Researcher: The target is Complex III subunit VII from Peronosporaceae: MSLISKVAGLYQKSISKSFGMYGLKYDDALVDTAAIQTALHWVNGEDYQARTKRIARAADCSLKRSYLPDEIQAIQRPLDFYVSQKAVEAEKLAAERAELTRW

The starting minibinder has 78 residues: QSHLPENYLRIYEIGDNPFIVFVVKGYLIIFDVKNHRIFVFPLKEDGSLSEEARRRLRRIAEEGSPELRRVIEEILNQ

This is the structural model for those sequences.
Amino acid sequence: MSLISKVAGLYQKSISKSFGMYGLKYDDALVDTAAIQTALHWVNGEDYQARTKRIARAADCSLKRSYLPDEIQAIQRPLDFYVSQKAVEAEKLAAERAELTRW
Amino acid sequence: QSHLPENYLRIYEIGDNPFIVFVVKGYLIIFDVKNHRIFVFPLKEDGSLSEEARRRLRRIAEEGSPELRRVIEEILNQ
């Protein structure tokens, strides 16, 4: 479980609001463990490209010092955990492999 | 010279204002949680900030809160 996942539990409301204003999902920011890296490989290409486009769009908002239009903010799903769910499966697999190869 | 790794993640809690600083997909992201502001800067392939990105960060620090300034100064001194 990544450090940003633990922080989400403490700041969930603010993260959801802020990420939505920039069109980001919480799971777009997950990068920091082997389980997350594995989960990202399991995300289909379309969802992965969408992640890349969301990050680029957020960079544009940051450069312009603006937010997305209100209509677009209203349809954002910042707590769509499309990576986190797969990371749980990846952690289970890694733990099983480590146990089998320990000896 | 500061180079930010691909899995960089730091939380700065200065007073009651947390900042979440991380790198994702070649971007440095600074999330000012209290003020609902996200700053995003591209990184060069080696993980360093461009001169323009460093100038933008310094300007933001000069115009921003003392807390944000401290976070940016720590990032620039990495």
């Amino acid at each position: 479980m990544s450090l940003i996942s633990k922080v989400a539990g403490l700041y969930q409301k603010s993260i959801s609001k802020s990420f939505g204003m920039y069109g980001l999902k919480y799971d777009d920011a997950l990068v920091d463990t082997a389980a997350i890296q594995t989960a990202l490989h399991w995300v289909n290409g379309e969802d992965y490209q969408a992640r890349t486009k969301r990050i680029a769009r957020a960079a544009d908002c940051s450069l312009k010092r603006s937010y997305l239009p209100d209509e677009i903010q209203a349809i954002q799903r910042p707590l769509d955990f499309y990576v986190s769910q797969k990371a749980v499966e990846a952690e289970k697999l890694a733990a099983e492999r480590a146990e089998l190869t320990r000896w | 010279q500061s180079h930010l790794p691909e899995n960089y993640l730091r939380i700065y809690e200065i007073g009651d204002n947390p900042f979440i600083v991380f790198v994702v997909k070649g971007y440095l992201i600074i999330f000012d949680v209290k003020n609902h502001r996200i700053f995003v800067f591209p990184l060069k392939e080696d993980g360093s900030l461009s001169e323009e990105a460093r100038r933008r960060l310094r300007r933001i620090a000069e115009e921003g809160s003392p807390e944000l300034r401290r976070v940016i100064e720590e990032i620039l001194n990495q």

How does it sit?

Modeller: All structures and binding outcomes here are computed predictions, with no experimental measurement behind them. The binder lays four strands against a largely helical surface. Binder Leu9, Ile11, Ile20 and Phe22 cover target Leu3, Ile4, Val7 and Ala29, while binder Phe31 and Ile38 meet target Ser18 and Phe19. Binder Val24, Lys25, Tyr27 and Val40 line the target helix bearing Ile55 and Ser62. This design is the first parent, meaning the best so far, against which each variant is judged.

Researcher: What happens with F22Q/H36G?

Modeller: The pair is predicted to impair binding. In the parent, Phe22 on strand 2 contacts target Ile4 and Ala29, and His36 on strand 4 touches target Ser14 and hydrogen-bonds to Ser18. The swaps remove both rings, but the variant cannot be placed reliably, and either could be responsible.

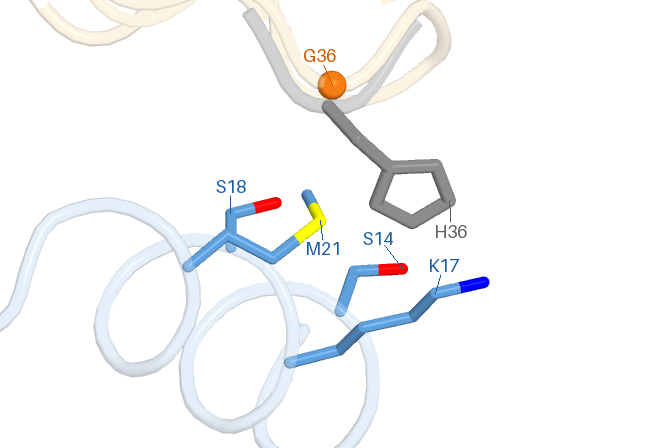
H36G laid onto the parent's pose, with the old side chain gray, the new one orange, and target Ser14, Lys17, Ser18 and Met21 blue. The close-ups each come from a single predicted structure, whose polar contacts are dashed; the text follows the consensus of the predictions, so the two can differ.

Researcher: And R37P, on strand 4?

Modeller: The modelled interaction gets weaker. Binder Arg37 only grazes target Tyr22, Arg65 and Tyr67, yet the variant has no dependable pose. Proline lacks a backbone NH and fits strands poorly, so it probably distorts this one.

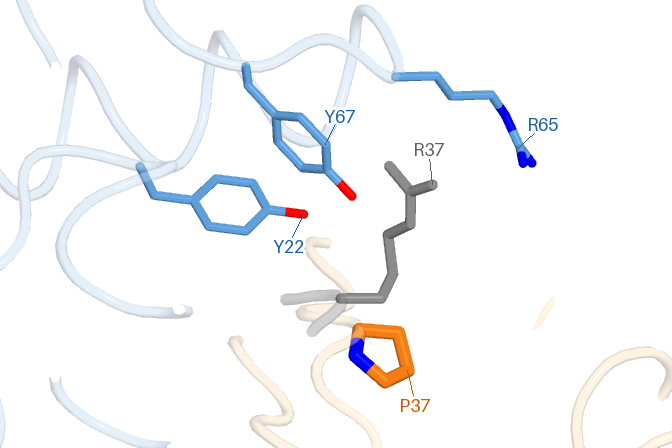
R37P beside target Tyr22, Arg65 and Tyr67.

Researcher: What about F39A, on the same strand?

Modeller: It is predicted to be damaging. Binder Phe39 hardly reaches target Ser62, so direct contacts don't explain why the pose becomes uncertain. The ring may support the binder's own fold.

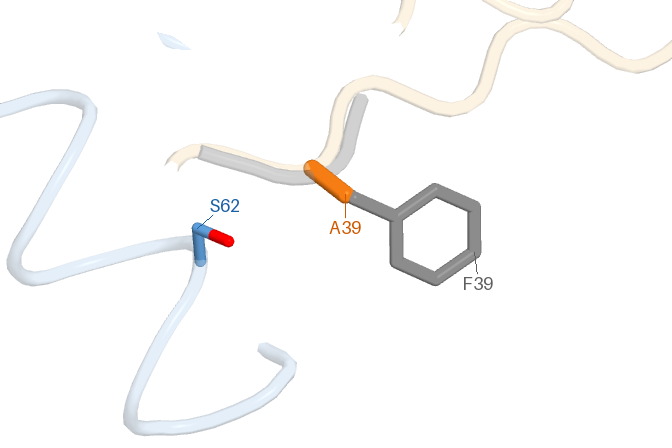
F39A near target Ser62.

Researcher: How does F31N/I38L fare?

Modeller: This variant is predicted to diminish binding, and its placement is unclear. In the parent, Phe31 on strand 3 lies against target Ile15, Ser18 and Phe19, while Ile38 on strand 4 meets target Ser18, Phe19 and Tyr22. Small, polar asparagine would cover that mostly oily patch poorly, though this pair alone cannot separate the swaps.

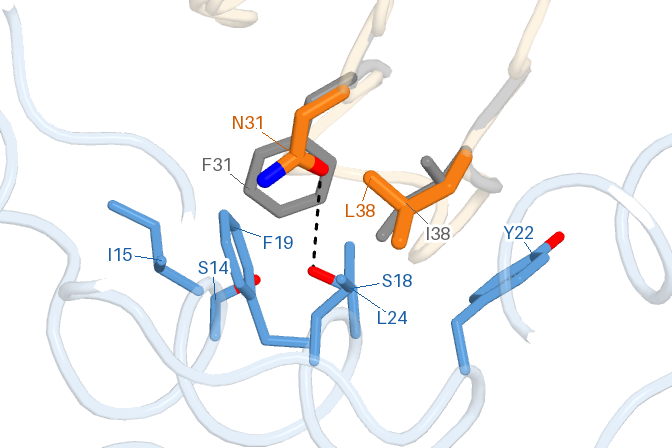
F31N/I38L among target Ile15, Ser18, Phe19 and Tyr22.

Researcher: And I38L by itself?

Modeller: It is predicted to improve binding and becomes the parent. Binder Leu38 keeps the backbone hydrogen bond to target Tyr22, adds one to Ser62, and trades Ser18 and Phe19 for Leu24, Ala58 and Ser62. Elsewhere, binder Ile20 gains target Phe19, while binder Tyr27 leaves target Ile55 and Ala59. Leucine branches farther from the backbone than isoleucine, which may suit this recess. The result also implicates F31N in the previous loss.

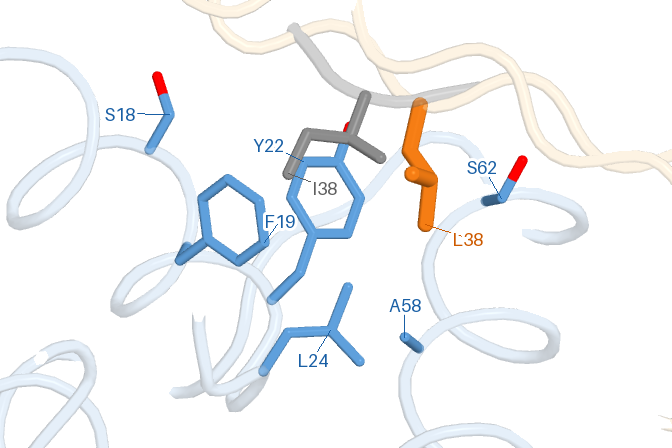
I38L with target Ser18, Phe19, Tyr22, Leu24, Ala58 and Ser62.

Researcher: What does the loop swap K34H do?

Modeller: The modelled interaction gets stronger, so the swap is carried forward. Binder Lys34 only brushes target Ser14, and histidine has no consistent target partner. The contacts leave this gain unexplained.

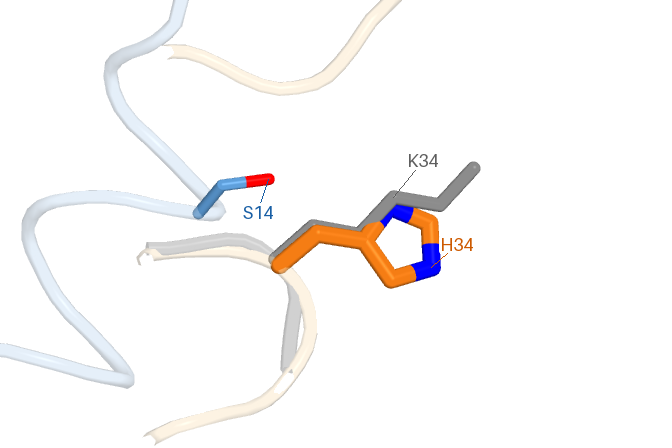
K34H near target Ser14.

Researcher: What comes of I20Y/L38W?

Modeller: It is predicted to impair binding severely. The parent's Ile20, on strand 2, rests against target Phe19 and Tyr26, and its Leu38 nestles among target Tyr22, Leu24, Ala58 and Ser62. Bulky aromatics could crowd either site, but there is no trustworthy pose to show which.

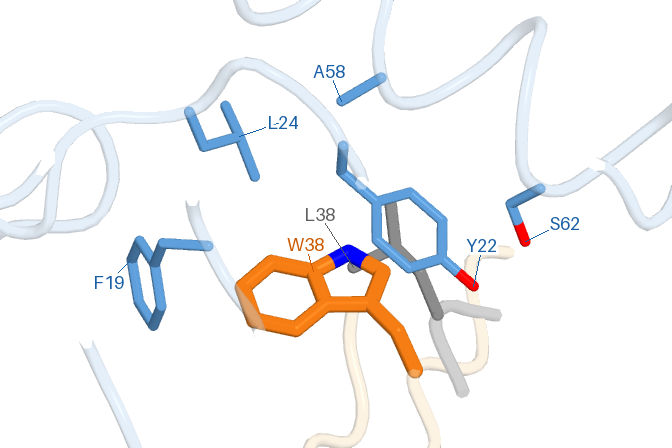
L38W with target Phe19, Tyr22, Leu24, Ala58 and Ser62.

Researcher: And I11Q/L38Y?

Modeller: The modelled interaction gets much weaker, with no settled arrangement. Glutamine puts a polar group on strand 1 where binder Ile11 meets target Val7, and tyrosine may overfill the space that binder Leu38 occupies. Neither swap can be blamed alone.

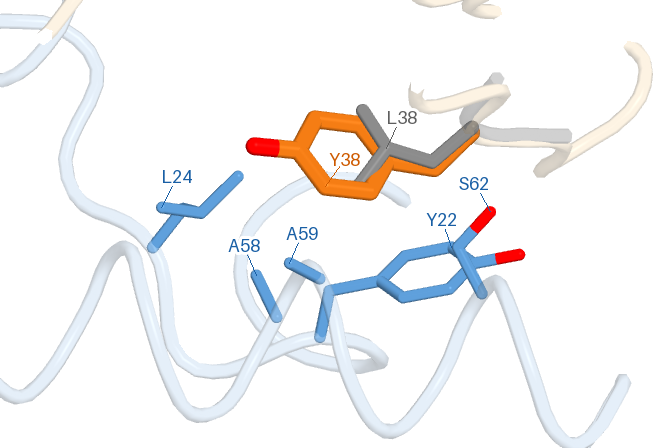
L38Y with target Tyr22, Leu24, Ala58, Ala59 and Ser62.

Researcher: What if L38I restores the original residue?

Modeller: That is predicted to be highly damaging. Binder Ile38 returns to target Ser18 and Phe19 and keeps Tyr22, but gives up Leu24, Ala58 and the backbone hydrogen bond to Ser62. The binder shifts, and its Ile20 loses target Phe19 and Tyr26. Since leucine and isoleucine are isomers, shape appears to be what matters.

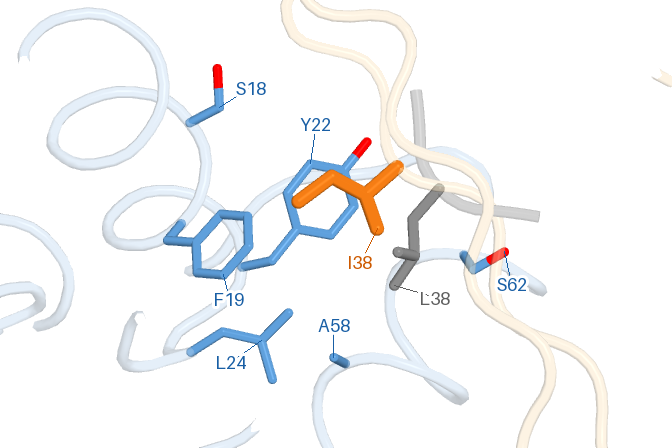
L38I with target Ser18, Phe19, Tyr22, Leu24, Ala58 and Ser62.

Researcher: How does R37P behave in this parent?

Modeller: It is predicted to diminish binding sharply. Binder Arg37 has only a glancing contact with target Tyr22, and proline again leaves the pose unresolved. Its neighbours His36 and Leu38 both make backbone hydrogen bonds to the target, so disturbed strand geometry is a plausible cause.

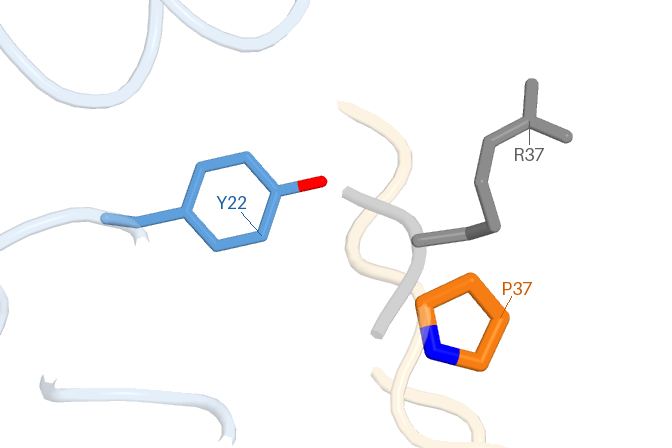
R37P beside target Tyr22.

Researcher: What about K25Q/H34R, both in loops?

Modeller: The pair is predicted to be advantageous and makes the new parent. Binder Gln25 keeps lysine's contact with target Thr52 and adds a hydrogen bond to it, as suits an amide beside a hydroxyl. Binder Arg34, like histidine, finds no lasting partner. The gain comes despite binder Arg37 now lying near target Arg65, another positive charge. The new bond may help, but neither swap is isolated.

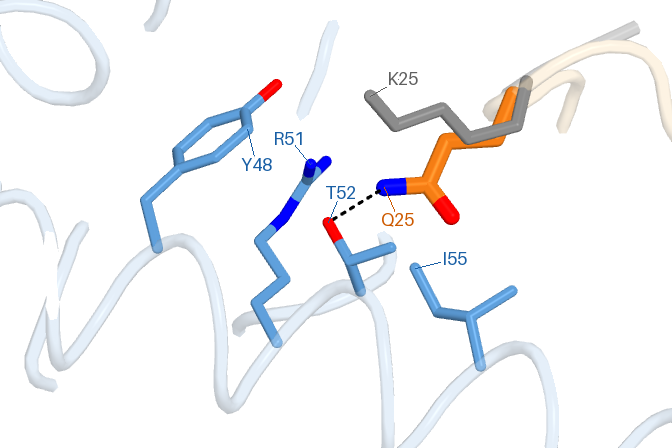
K25Q with target Tyr48, Arg51, Thr52 and Ile55.

Researcher: What is the effect of H36Q?

Modeller: The modelled interaction becomes far weaker. In the parent, His36 hydrogen-bonds to target Ser18 and leans on Met21 and Tyr67. Glutamine retains the backbone bonds to target Tyr22 and Tyr67 and touches Ser18 and Met21, but loses the Ser18 hydrogen bond and the packing against Tyr67. A flexible amide apparently cannot replace a ring that does both jobs.

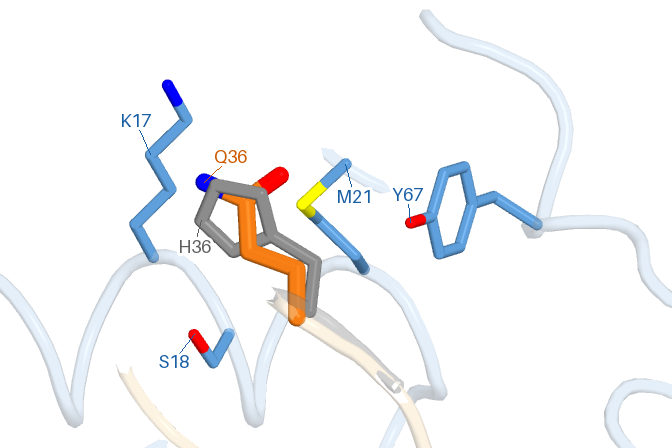
H36Q with target Lys17, Ser18, Met21 and Tyr67.

Researcher: And N7M/E13W?

Modeller: Together they are predicted to impair binding greatly. Binder Asn7, in a loop, hydrogen-bonds to target Gln37, whereas methionine lies against Asp32 and Thr33. Binder Glu13, on strand 1, hydrogen-bonds to target Tyr11, whereas tryptophan simply contacts Tyr11 and Val7. Binder Leu9 and Ile11 also lose target Ile4. The added hydrophobic bulk seems a poor trade, though each swap's share is unknown.

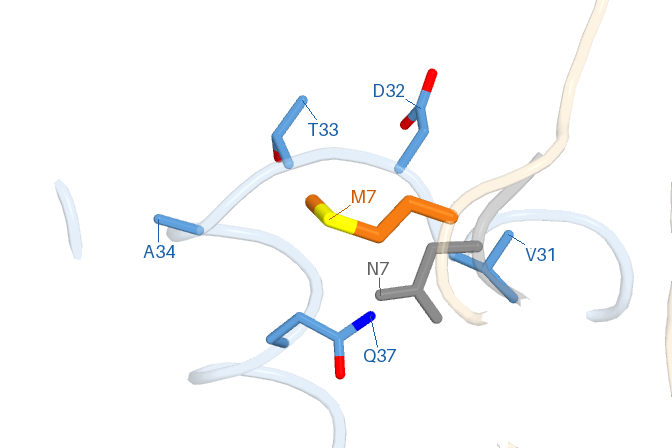
N7M near target Val31, Asp32, Thr33, Ala34 and Gln37.

Researcher: How does F31Q turn out?

Modeller: It is predicted to be very damaging. The parent's Phe31 spans target Ser18, Phe19, Tyr22 and Leu24. Glutamine keeps Phe19 and hydrogen-bonds to Ser18, while binder His36 loses its own bond to that serine. The new polar contact probably cannot repay the lost hydrophobic cover, which agrees with F31N.

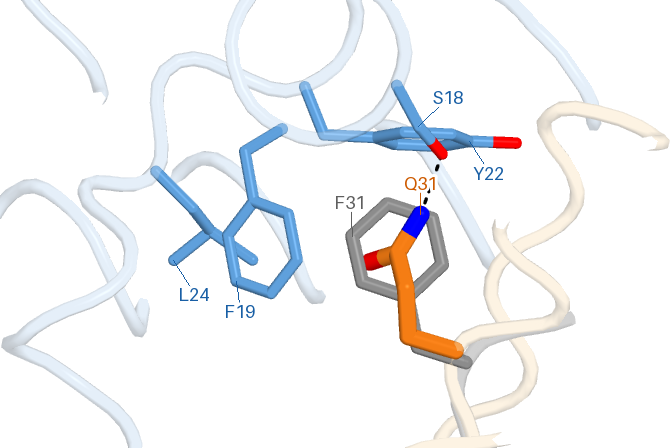
F31Q with target Ser18, Phe19, Tyr22 and Leu24.

Researcher: What about V40R, on strand 4?

Modeller: The swap is predicted to diminish binding heavily. Binder Val40 sits against the small target residues Ala59 and Ser62. No convincing pose emerges with arginine, whose length and charge are probably hard to accommodate so close to the helix.

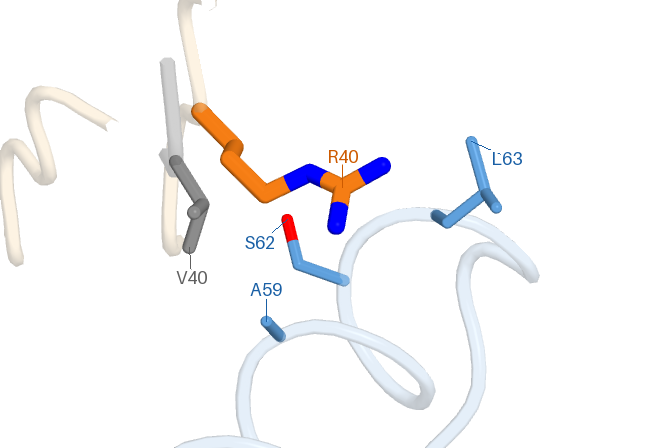
V40R beside target Ala59, Ser62 and Leu63.

Researcher: And I29L/F31W, both on strand 3?

Modeller: The modelled interaction weakens greatly. Binder position 29 stays marginal, skimming target Ile55 before and Leu24 after. Binder Trp31 hydrogen-bonds to target Ser18 and reaches Ser14 and Ile15, but abandons Tyr22 and Leu24. The hydrogen bonds from binder Asn7 and Glu13 disappear too. The larger ring may unsettle the fit, although I29L could contribute.

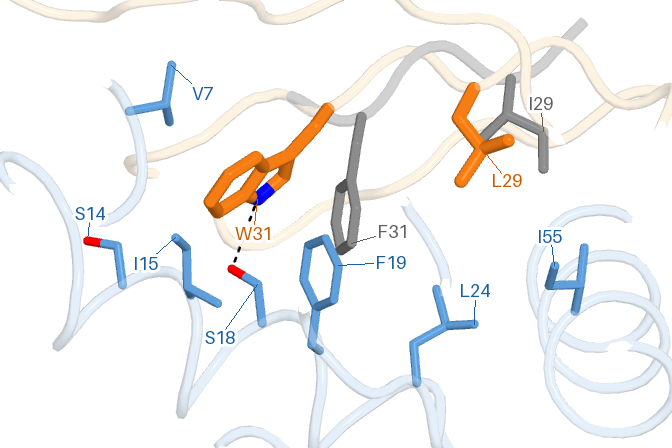
I29L/F31W with target Ser14, Ile15, Ser18, Phe19, Leu24 and Ile55.

Researcher: What does F22Q do alone?

Modeller: It is predicted to impair binding markedly. Glutamine still touches target Ala29, as binder Phe22 does, and even hydrogen-bonds to its backbone. However, the pose moves, separating binder Asn7, Leu9 and Ile11 from target Gln37, Leu30 and Ile4, respectively. The ring may hold the sheet in position for those contacts.

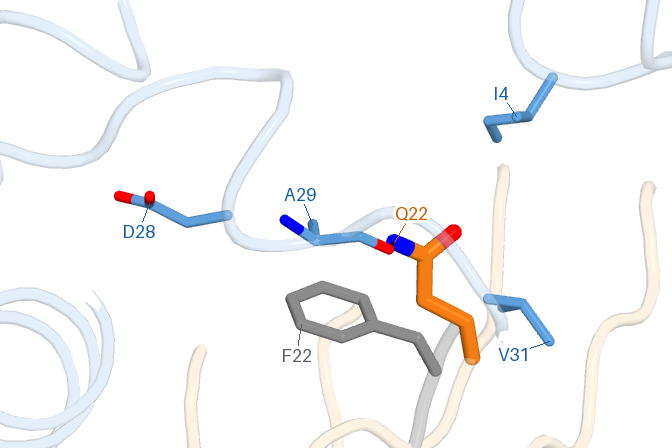
F22Q with target Ile4, Asp28, Ala29 and Val31.

Researcher: How about I29F?

Modeller: It is predicted to be tolerated, with essentially no change, so the parent stays. Where binder Ile29 scarcely reaches target Ile55, phenylalanine settles against Ile55 and Ala59. Meanwhile binder Leu38 loses target Leu24, so gain and loss may cancel.

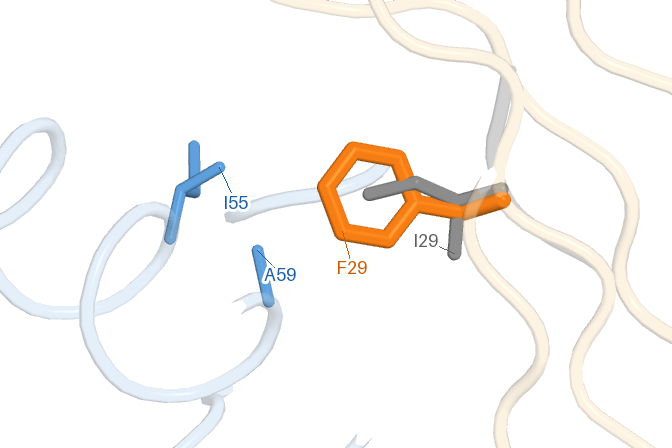
I29F beside target Ile55 and Ala59.

Researcher: Which design is best overall?

Modeller: The one carrying K25Q/K34R/I38L, with position 34 changed by way of histidine. Its interface is modelled with confidence, and its predicted binding is far stronger than at the start.

Its sequence is: QSHLPENYLRIYEIGDNPFIVFVVQGYLIIFDVRNHRLFVFPLKEDGSLSEEARRRLRRIAEEGSPELRRVIEEILNQ

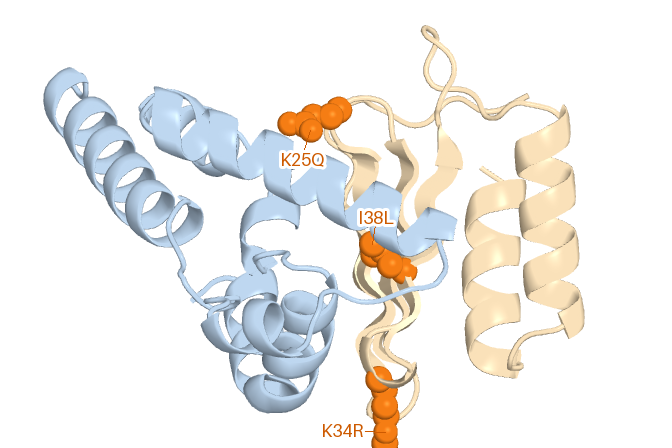
The whole final complex, with the target pale blue, the binder pale orange, and the side chains changed by K25Q/K34R/I38L as orange spheres.

Researcher: What does this target want from a binder?

Modeller: The predictions favor a closely fitted hydrophobic centre. That means leucine at binder position 38, among target Tyr22, Leu24, Ala58 and Ser62, phenylalanine at 31 over target Phe19 and Tyr22, and compact valine at 40 against target Ala59. They also favor histidine at 36, linking target Ser18 and Tyr67, phenylalanine at 22 and 39, and a regular strand 4 that can make backbone hydrogen bonds.

Around that centre, the best model keeps aliphatic residues at binder positions 9, 11 and 20, and polar ones at 7, 13 and 25 for target Gln37, Tyr11 and Thr52, though none of these is varied alone. Position 29 accepts a larger ring without predicted benefit.

The predictions disfavor proline at binder position 37, isoleucine at 38, arginine at 40, and amides replacing the rings at 22, 31 or 36, even when a new hydrogen bond forms. Larger aromatics at 31 and 38 also look risky, although that evidence comes only from paired swaps.